Target, a thiol-disulfide isomerase/thioredoxin-like protein from Ignavibacteriota: MENQSIISFDEFQKFVEANPSVCFYLSTPKCNVCKILKPKVVELIGTKFPQIRFVYVDLNEAKEIAGQLSVFAVPTILIYFDSKEVIRASRNISLEMLGEQIERYYQLMFE

Starting binder, a 122-residue nanobody (VHH): QVQLVESGGGLVQPGGSLRLSCAASGRTLSIASLYMMAWFRQAPGQGLEAVATIFIDSGSTYYADSVKGRFTISRDNSKNTLYLQMNSLRAEDTAVYYCAAKENVDAEQAYWGQGTLVTVSS

Backbone model:
């Protein structure tokens, strides 16, 4: 998995175009809920969906991304398949439900 | 405590214009102190789509590609109101439009209005 180095919207778009599937974890360093949830999402992706690229985005640094995508809550999880946003999850995120949603797209793309 | 109320929706023909308003009310809410505000929309059978966003401090604005050049987000701090000017309306703009506000960058929740319906039909 690549580290979070995406700050500009141009970088975001290029990354989306270059990768078949991406999970963006949109967060801030001061968000305690984000800190608790992040390792669980990383584990879900790494264990069940290893072909999805996981990317952490710090919205303190990536204001253009927050504004362009209208990210109004942290944590927010965006999942892209084939350069299209197919899942957006925030607030009261159920990892079981998220996994079920991802699996549908993942099977179509890779299996 | 915080209330956002949308208005200005209605039926309009393709090519027409509408101006949506989002009035912020409540004892402690001034839009001048917010981090971000935005308009979202939800078409029948579709998910929620971000339309336009404004950073309150800087005034910087962002638009979805589908509305860029046709819609303008603005606010009037003295009236405590957010606006969406919608020009050159198309059938695909038909949706319930929601106003949203983010108090600060770390906010885990946004404030949401109840929505106002826009129907673009001949």
């Amino acid at each position: 998995m690549e580290n979070q180095s995406i700050i500009s919207f141009d970088e975001f778009q290029k990354f989306v175009e270059a990768n078949p599937s991406v999970c963006f974890y949109l967060s801030t360093p001061k968000c305690n809920v984000c800190k608790i949830l992040k390792p669980k999402v990383v584990e879900l992706i790494g264990t069940k969906f290893p072909q999805i690229r996981f990317v952490y985005v710090d919205l303190n640094e990536a204001k253009e991304i927050a504004g362009q995508l209208s990210v109004f809550a942290v944590p927010t999880i965006l999942i892209y398949f084939d350069s299209k946003e197919v899942i957006r999850a925030s607030r009261n995120i159920s990892l079981e439900m998220l996994g079920e949603q991802i699996e549908r797209y993942y099977q179509l793309m890779f299996e | 405590q915080v209330q956002l109320v949308e208005s200005g929706g209605g039926l309009v023909q393709p090519g027409g214009s509408l101006r949506l308003s989002c009035a912020a009310s409540g004892r402690t809410l001034s839009i001048a102190s917010l981090y971000m505000m935005a308009w979202f929309r939800q078409a029948p059978g579709q998910g929620l789509e971000a339309v336009a966003t404004i950073f309150i401090d800087s005034g910087s604005t962002y638009y979805a590609d589908s509305v860029k050049g046709r819609f303008t987000i603005s606010r009037d701090n003295s009236k405590n109101t957010l606006y969406l000017q919608m020009n050159s309306l198309r059938a695909e703009d038909t949706a319930v439009y929601y106003c949203a506000a983010k108090e600060n960058v770390d906010a885990e929740q946004a404030y949401w209005g109840q929505g106002t319906l826009v129907t673009v039909s001949s």

The site combines a target helix, including Lys63 to Gln68, with neighboring loops. The binder's CDR2 lies against the helix, while side chains from CDR1, CDR3 and the framework surround target Phe72. CDR3 also reaches target Thr28, Val74 and Arg91. Numbering is sequential along each chain and follows no antibody scheme.

All structures and binding changes described here are computational predictions, not experimental observations. Each step mutates the incumbent, the best binder so far, and is compared with it.

## Step 1: position 62

The mutation Tyr62 to Glu replaces a CDR2 ring that rests against target Glu64, Gly67 and Gln68. It is predicted to impair binding and is dropped. The variant has no reliable pose, but it probably suffers from losing a flat packing surface and placing a negative charge near target Glu64.

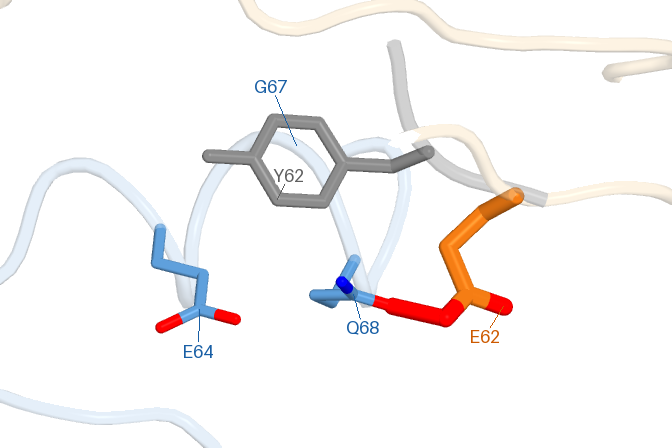
Tyr62 to Glu, with the old side chain in gray, the new one in orange, and target Glu64, Gly67 and Gln68 in blue. These views use one predicted model apiece and draw its polar contacts as dashes; the description keeps to bonds found in a majority of the models.

## Step 2: positions 55 and 62

Phe55 to Asn and Tyr62 to Thr remove rings that together cover target Lys63, Glu64, Gly67 and Gln68. Predicted affinity falls, and the incumbent stays. The new contacts are uncertain. Small polar groups may cover the helix poorly, though either mutation could be responsible.

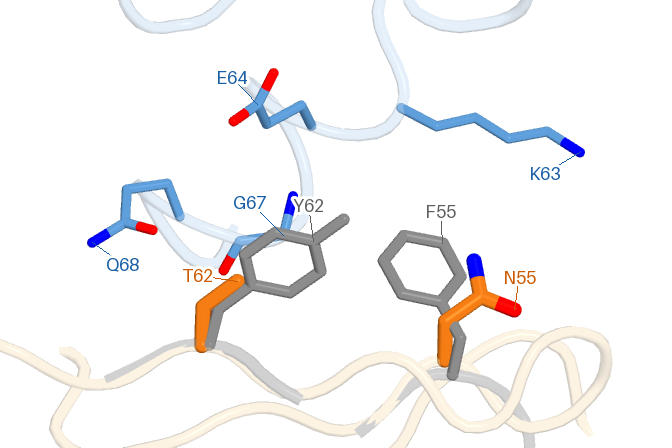
Phe55 to Asn and Tyr62 to Thr, overlaid on the incumbent's pose beside target Lys63, Glu64, Gly67 and Gln68.

## Step 3: position 107

Ala107 to Ser alters a CDR3 residue whose backbone hydrogen-bonds to that of target Val74. Predicted binding is essentially unchanged, so Ala stays. Serine keeps the same bond, as is reasonable for an interaction that does not use the side chain.

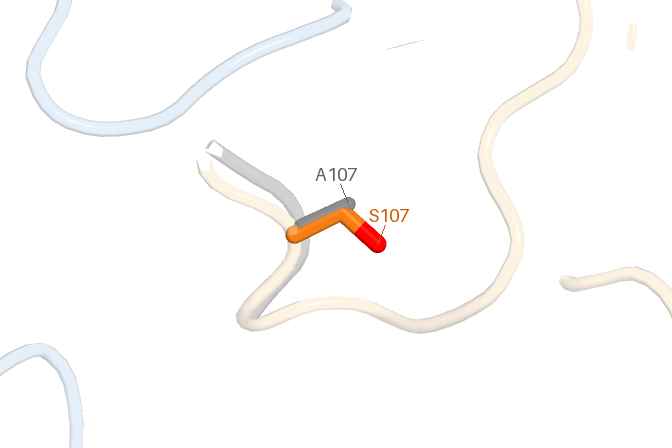
Ala107 to Ser, with no target residue near enough to be drawn.

## Step 4: positions 100 and 110

Ala100 to Ser and Ala110 to Phe change small CDR3 residues that both touch target Phe72. The variant is predicted to bind more weakly and is set aside. It cannot be placed with confidence. A hydroxyl may suit this nonpolar pocket poorly, or the added ring may crowd it.

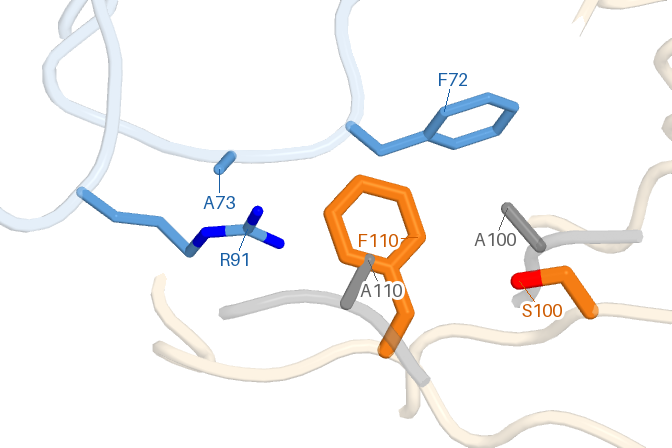
Ala100 to Ser and Ala110 to Phe near target Phe72, Ala73 and Arg91.

## Step 5: positions 102 and 105

Lys102 to Ala is paired with Val105 to Thr. The lysine hydrogen-bonds to the backbone of target Val71 and lies against Phe72, while the valine meets target Thr28 and Asn60. The pair is predicted to diminish binding and is not kept. No dependable pose emerges, but both mutations reduce nonpolar surface, which could loosen CDR3 packing.

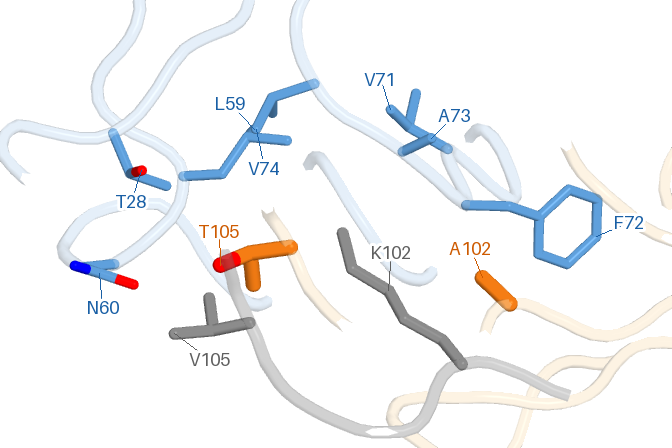
Lys102 to Ala and Val105 to Thr, with target residues including Thr28, Asn60, Val71 and Phe72.

## Step 6: position 53

Thr53 to Ser removes a methyl group from a CDR2 residue that touches target Gly67 and hydrogen-bonds to its backbone and to target Ser70. Predicted affinity falls, so Thr remains. The variant's geometry is unresolved. Because serine retains the hydroxyl, the methyl probably matters, either by packing against the helix or by orienting that hydroxyl.

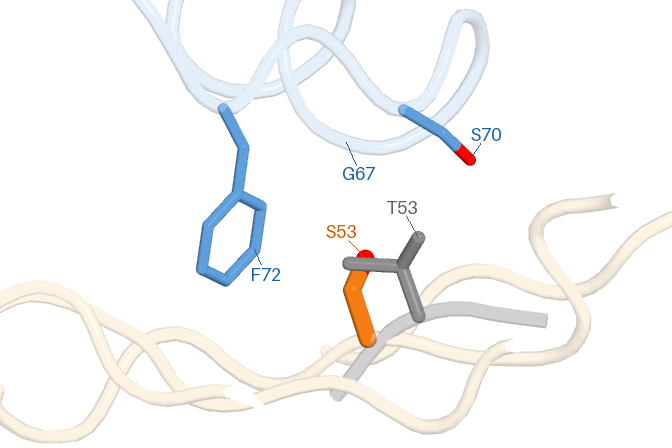
Thr53 to Ser beside target Gly67, Ser70 and Phe72.

## Step 7: positions 36 and 102

Met36 to Ile and Lys102 to Met change side chains that flank target Phe72, with the lysine also bonding to the target Val71 backbone. Together they are predicted to impair binding, and neither is retained. Without a trustworthy pose the cause is unclear. Isoleucine, which branches near the backbone, may fit less readily than flexible Met36, and a cost at position 102 is also possible.

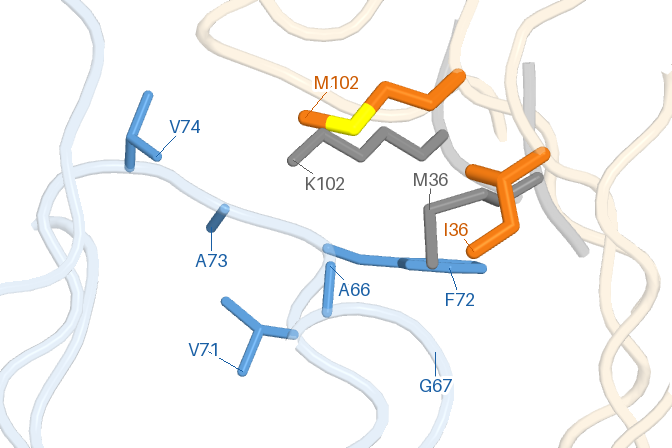
Met36 to Ile and Lys102 to Met, with target residues including Ala66, Gly67, Val71 and Phe72.

## Step 8: positions 102 and 105

Lys102 to Leu and Val105 to Ile revisit the lysine beside target Val71 and Phe72 and the valine beside target Thr28 and Asn60. Predicted affinity stays about level, and the incumbent is unchanged.

Leu102 still touches target Phe72 but lacks the hydrogen bond, and Ile105 meets target Thr28 and Leu59. Binder Tyr35 gains contact with target Lys63, while binder Ala107 and Glu108 lose their links to target Val74 and Val33, respectively. Alongside step 5, this suggests that nonpolar bulk can offset the loss of the lysine's bond.

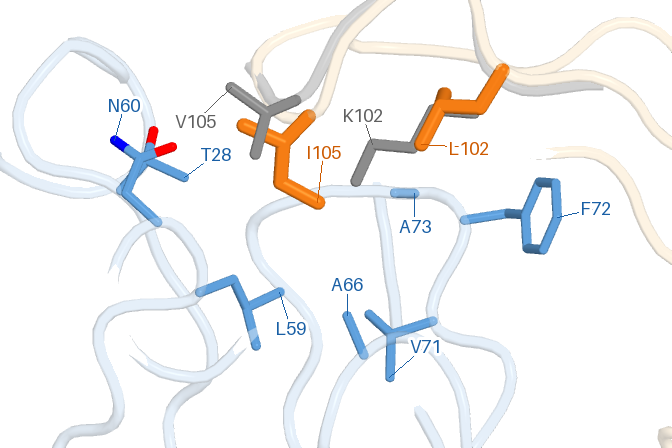
Lys102 to Leu and Val105 to Ile, with target residues including Thr28, Leu59, Val71 and Phe72.

## Step 9: positions 100 and 107

Ala100 to Leu enlarges a residue touching target Phe72, and Ala107 to Asp adds charge at the backbone link to target Val74. This variant is predicted to bind more weakly and is discarded. Its contacts cannot be assigned. Leucine may overfill the pocket, although the aspartate could also contribute.

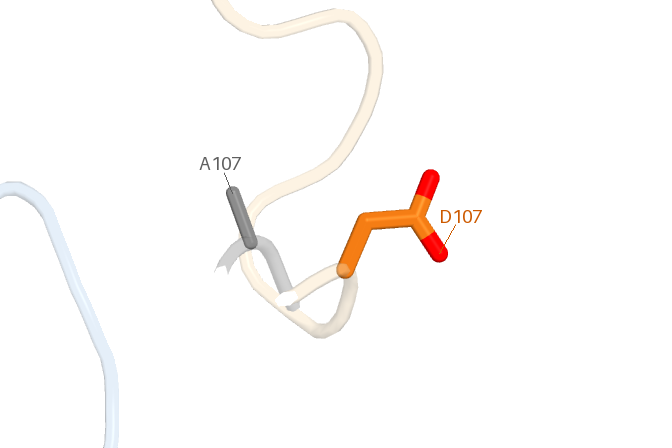
Ala107 to Asp, with no target residue close enough to appear.

## Step 10: positions 36 and 55

Met36 to Gly removes a side chain from beside target Phe72, while Phe55 to Lys replaces the ring on target Lys63 and Gly67. The combination is predicted to diminish binding, and the incumbent stands. No pose is well supported. Plausible costs are a gap in the pocket and repulsion from target Lys63.

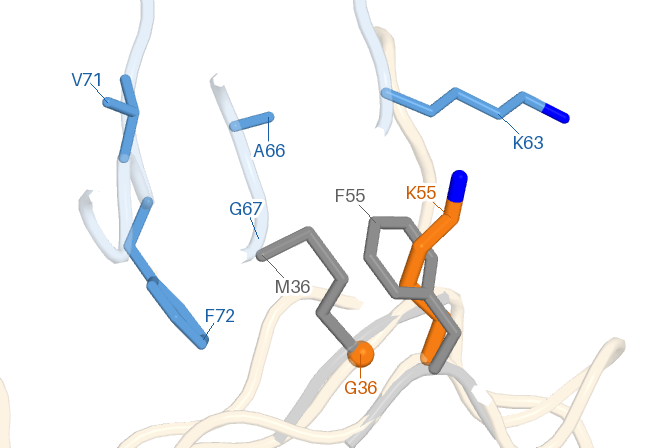
Met36 to Gly and Phe55 to Lys, overlaid on the incumbent's pose near target Lys63, Gly67 and Phe72.

## Step 11: positions 101 and 109

Ala101 to Trp enlarges a residue that only grazes target Phe72, and Gln109 to Asp changes one resting against target Arg91. Predicted affinity rises, and this variant becomes the incumbent.

Asp109 forms a salt bridge with target Arg91, pairing opposite charges. Binder Glu108 takes over from Ala107 in the backbone bond to target Val74. Binder Lys102 bonds to the target Phe72 backbone, and binder Tyr35 meets target Lys63. Trp101 makes no persistent target contact. The salt bridge is an attractive explanation, but this step does not separate the mutations.

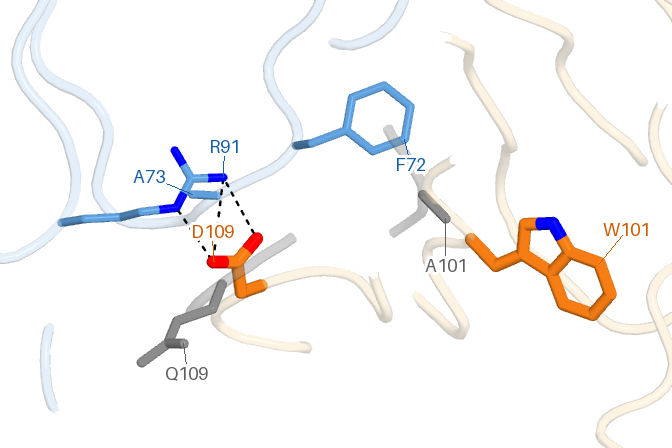
Ala101 to Trp and Gln109 to Asp with target Phe72, Ala73 and Arg91.

## Step 12: positions 100 and 108

Ala100 to Thr changes a neighbor of target Phe72. Glu108 to Arg reverses the charge of a residue that touches target Val33 and pairs with the target Val74 backbone. The mutations are predicted to impair binding severely and are rejected. The pose is uncertain, but threonine could crowd the pocket, or arginine could be unfavorable near the target's positive charges.

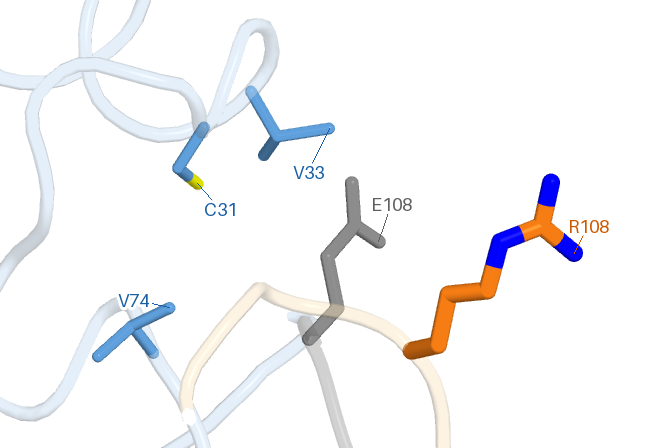
Glu108 to Arg beside target Cys31, Val33 and Val74.

## Step 13: positions 62 and 108

Tyr62 to His changes the ring now lying on target Gly67 and Gln68, and Glu108 to Ile removes the charge beside target Val33 and Val74. The variant is predicted to bind more tightly, and both mutations carry forward.

His62 touches target Gln68, while Ile108 keeps the backbone bond to target Val74. Binder Met36 and Asp109 gain contacts with target Ala66 and Ala73, respectively, and binder Ala110 forms a backbone bond with target Phe72. Binder Phe55 loses target Lys63, and binder Val105 loses target Asn60. Histidine preserves a flat ring and isoleucine may better suit its nonpolar surroundings, but neither can be credited alone.

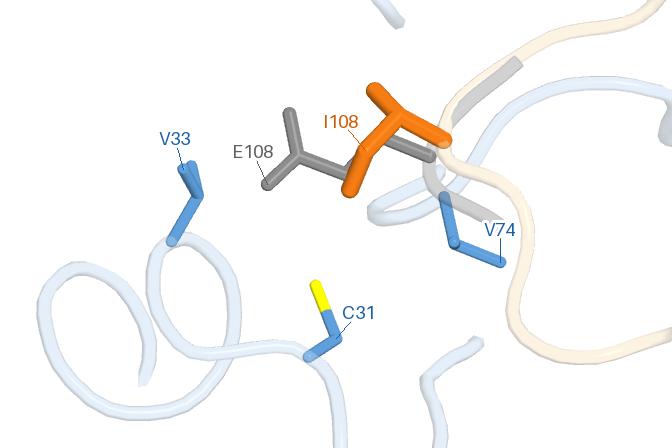
Glu108 to Ile beside target Cys31, Val33 and Val74.

## Step 14: positions 105 and 106

Val105 to Ile is combined with Asp106 to Ile. The valine now touches target Leu59, while the aspartate hydrogen-bonds to target Thr28 and Asn60 and lies against Lys30. Predicted affinity falls sharply, so the incumbent stays. No reliable contacts are available. Since Ile105 is tolerated in step 8, albeit in another background, losing the aspartate's hydrogen bonds is the likelier cause.

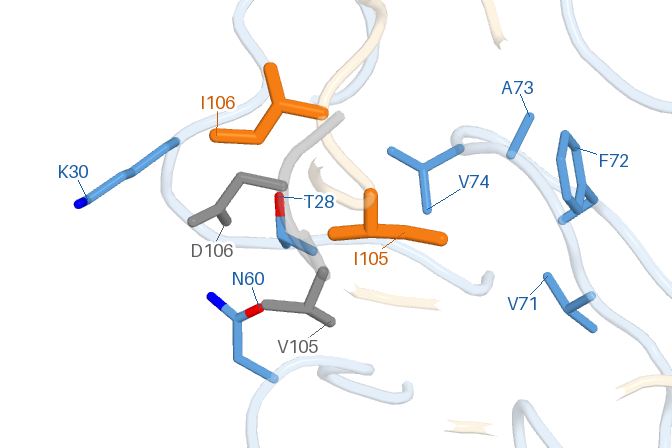
Val105 to Ile and Asp106 to Ile, with target residues including Thr28, Lys30 and Asn60.

## Step 15: positions 38 and 55

Ala38 to Met lengthens a CDR1 side chain facing target Phe72, and Phe55 to Asn replaces the ring now on target Glu64 and Gly67. The variant is predicted to bind far more weakly and is dropped. Its placement is unresolved. Methionine may obstruct the pocket, while Asn55, also present in step 2, may offer too little nonpolar surface.

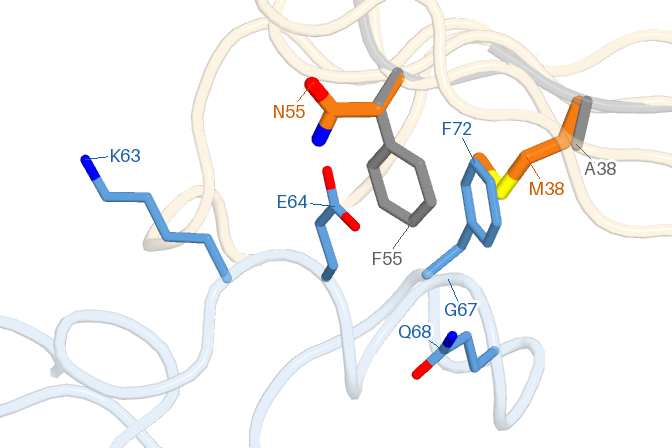
Ala38 to Met and Phe55 to Asn, overlaid on the incumbent's pose near target Glu64, Gly67 and Phe72.

## Step 16: position 101

Trp101 to Ala restores the starting residue at a position with no lasting target contact. This single mutation is predicted to diminish binding greatly, so Trp stays. The variant has no convincing pose, and direct contacts do not explain the loss. Tryptophan may support the binding conformation of CDR3, which cautions against attributing step 11 solely to the salt bridge.

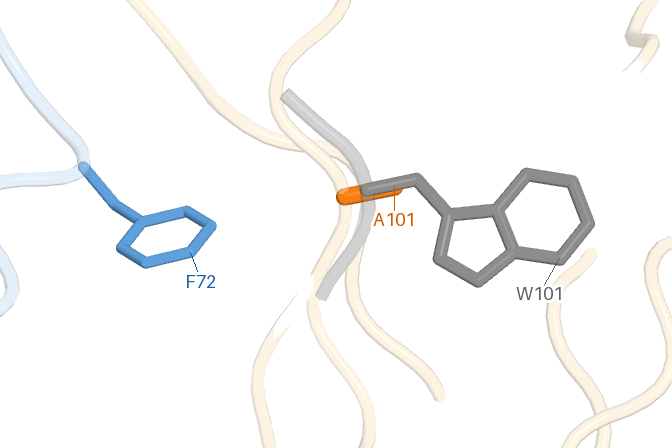
Trp101 to Ala with target Phe72.

## Step 17: positions 36 and 106

Met36 to Gly removes a side chain now touching target Ala66, Gly67 and Phe72. Asp106 to Phe replaces the polar partner of target Thr28, Lys30 and Asn60. Predicted affinity falls steeply, and neither mutation is kept. The new arrangement is uncertain, but lost packing and lost hydrogen bonds are both plausible, consistent with steps 10 and 14.

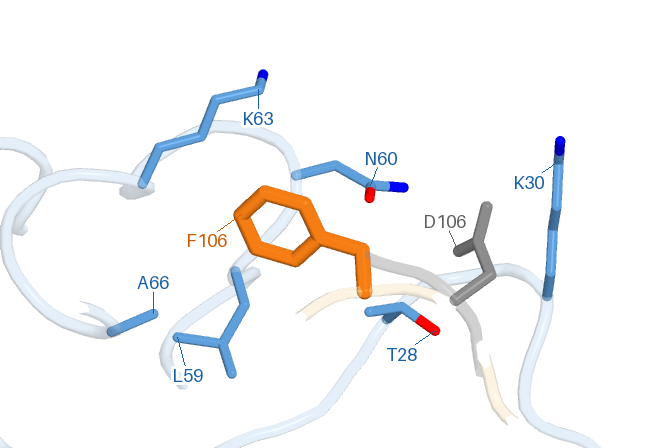
Asp106 to Phe, with target residues including Thr28, Lys30, Leu59 and Asn60.

## Step 18: position 55

Phe55 to Ile exchanges the ring on target Glu64 and Gly67 for a branched aliphatic group. The mutation is predicted to boost binding and joins the incumbent.

Ile55 keeps both contacts. Binder Thr53 regains its packing against target Gly67 and its bond to target Ser70, and binder Ser60 hydrogen-bonds to target Glu64. Binder Ala110 loses its backbone bond to target Phe72, and binder Asp109 loses packing against target Arg91 but keeps the salt bridge. A smaller nonpolar side chain may let CDR2 settle better against the helix.

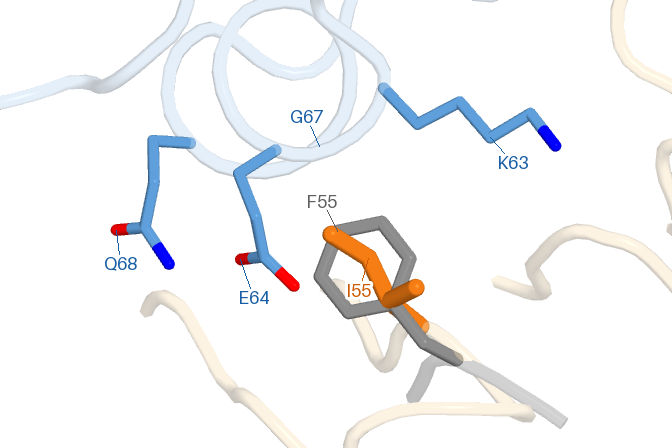
Phe55 to Ile beside target Lys63, Glu64, Gly67 and Gln68.

## The resulting design

The best design overall: QVQLVESGGGLVQPGGSLRLSCAASGRTLSIASLYMMAWFRQAPGQGLEAVATIIIDSGSTHYADSVKGRFTISRDNSKNTLYLQMNSLRAEDTAVYYCAWKENVDAIDAYWGQGTLVTVSS

It carries Phe55 to Ile, Tyr62 to His, Ala101 to Trp, Glu108 to Ile and Gln109 to Asp. It is predicted to bind far more tightly than the start, and its interface is modelled with confidence.

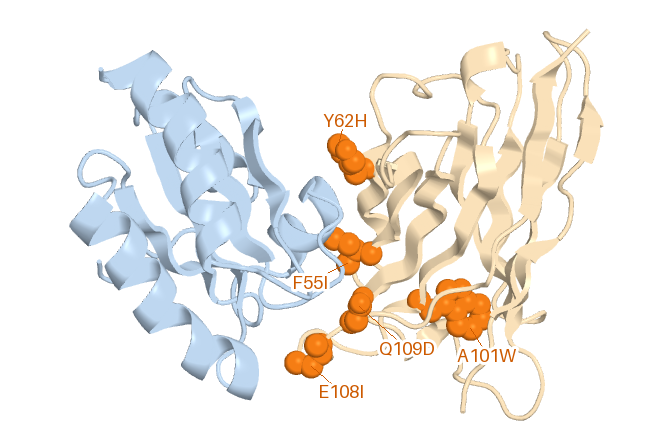
The final complex, with the target in pale blue, the binder in pale orange and side chains that differ from the start as orange spheres.

## What the target favors

The predictions favor a close-fitting pocket around target Phe72, lined by binder Met36, Phe40 and Lys102, with small alanines at 38, 100 and 110. Along the target helix, they favor binder Thr53 over Ser, a compact nonpolar Ile at 55, and a ring such as His at 62.

In CDR3, the preferred residues are Asp106 for hydrogen bonds to target Thr28 and Asn60, and Asp109 for a salt bridge to target Arg91. Nonpolar side chains suit binder positions 105 and 108, with the backbone of 108 paired to target Val74. Binder Trp101 is strongly favored despite lacking a stable target contact.

The predictions argue against enlarging the pocket alanines, removing the Met36 side chain, making 55 polar, placing an acid at 62 or making 106 hydrophobic. Apart from the acid at 62, these cautions rest on paired mutations, so they are less certain than the individually tested preferences for Thr53, Ile55 and Trp101.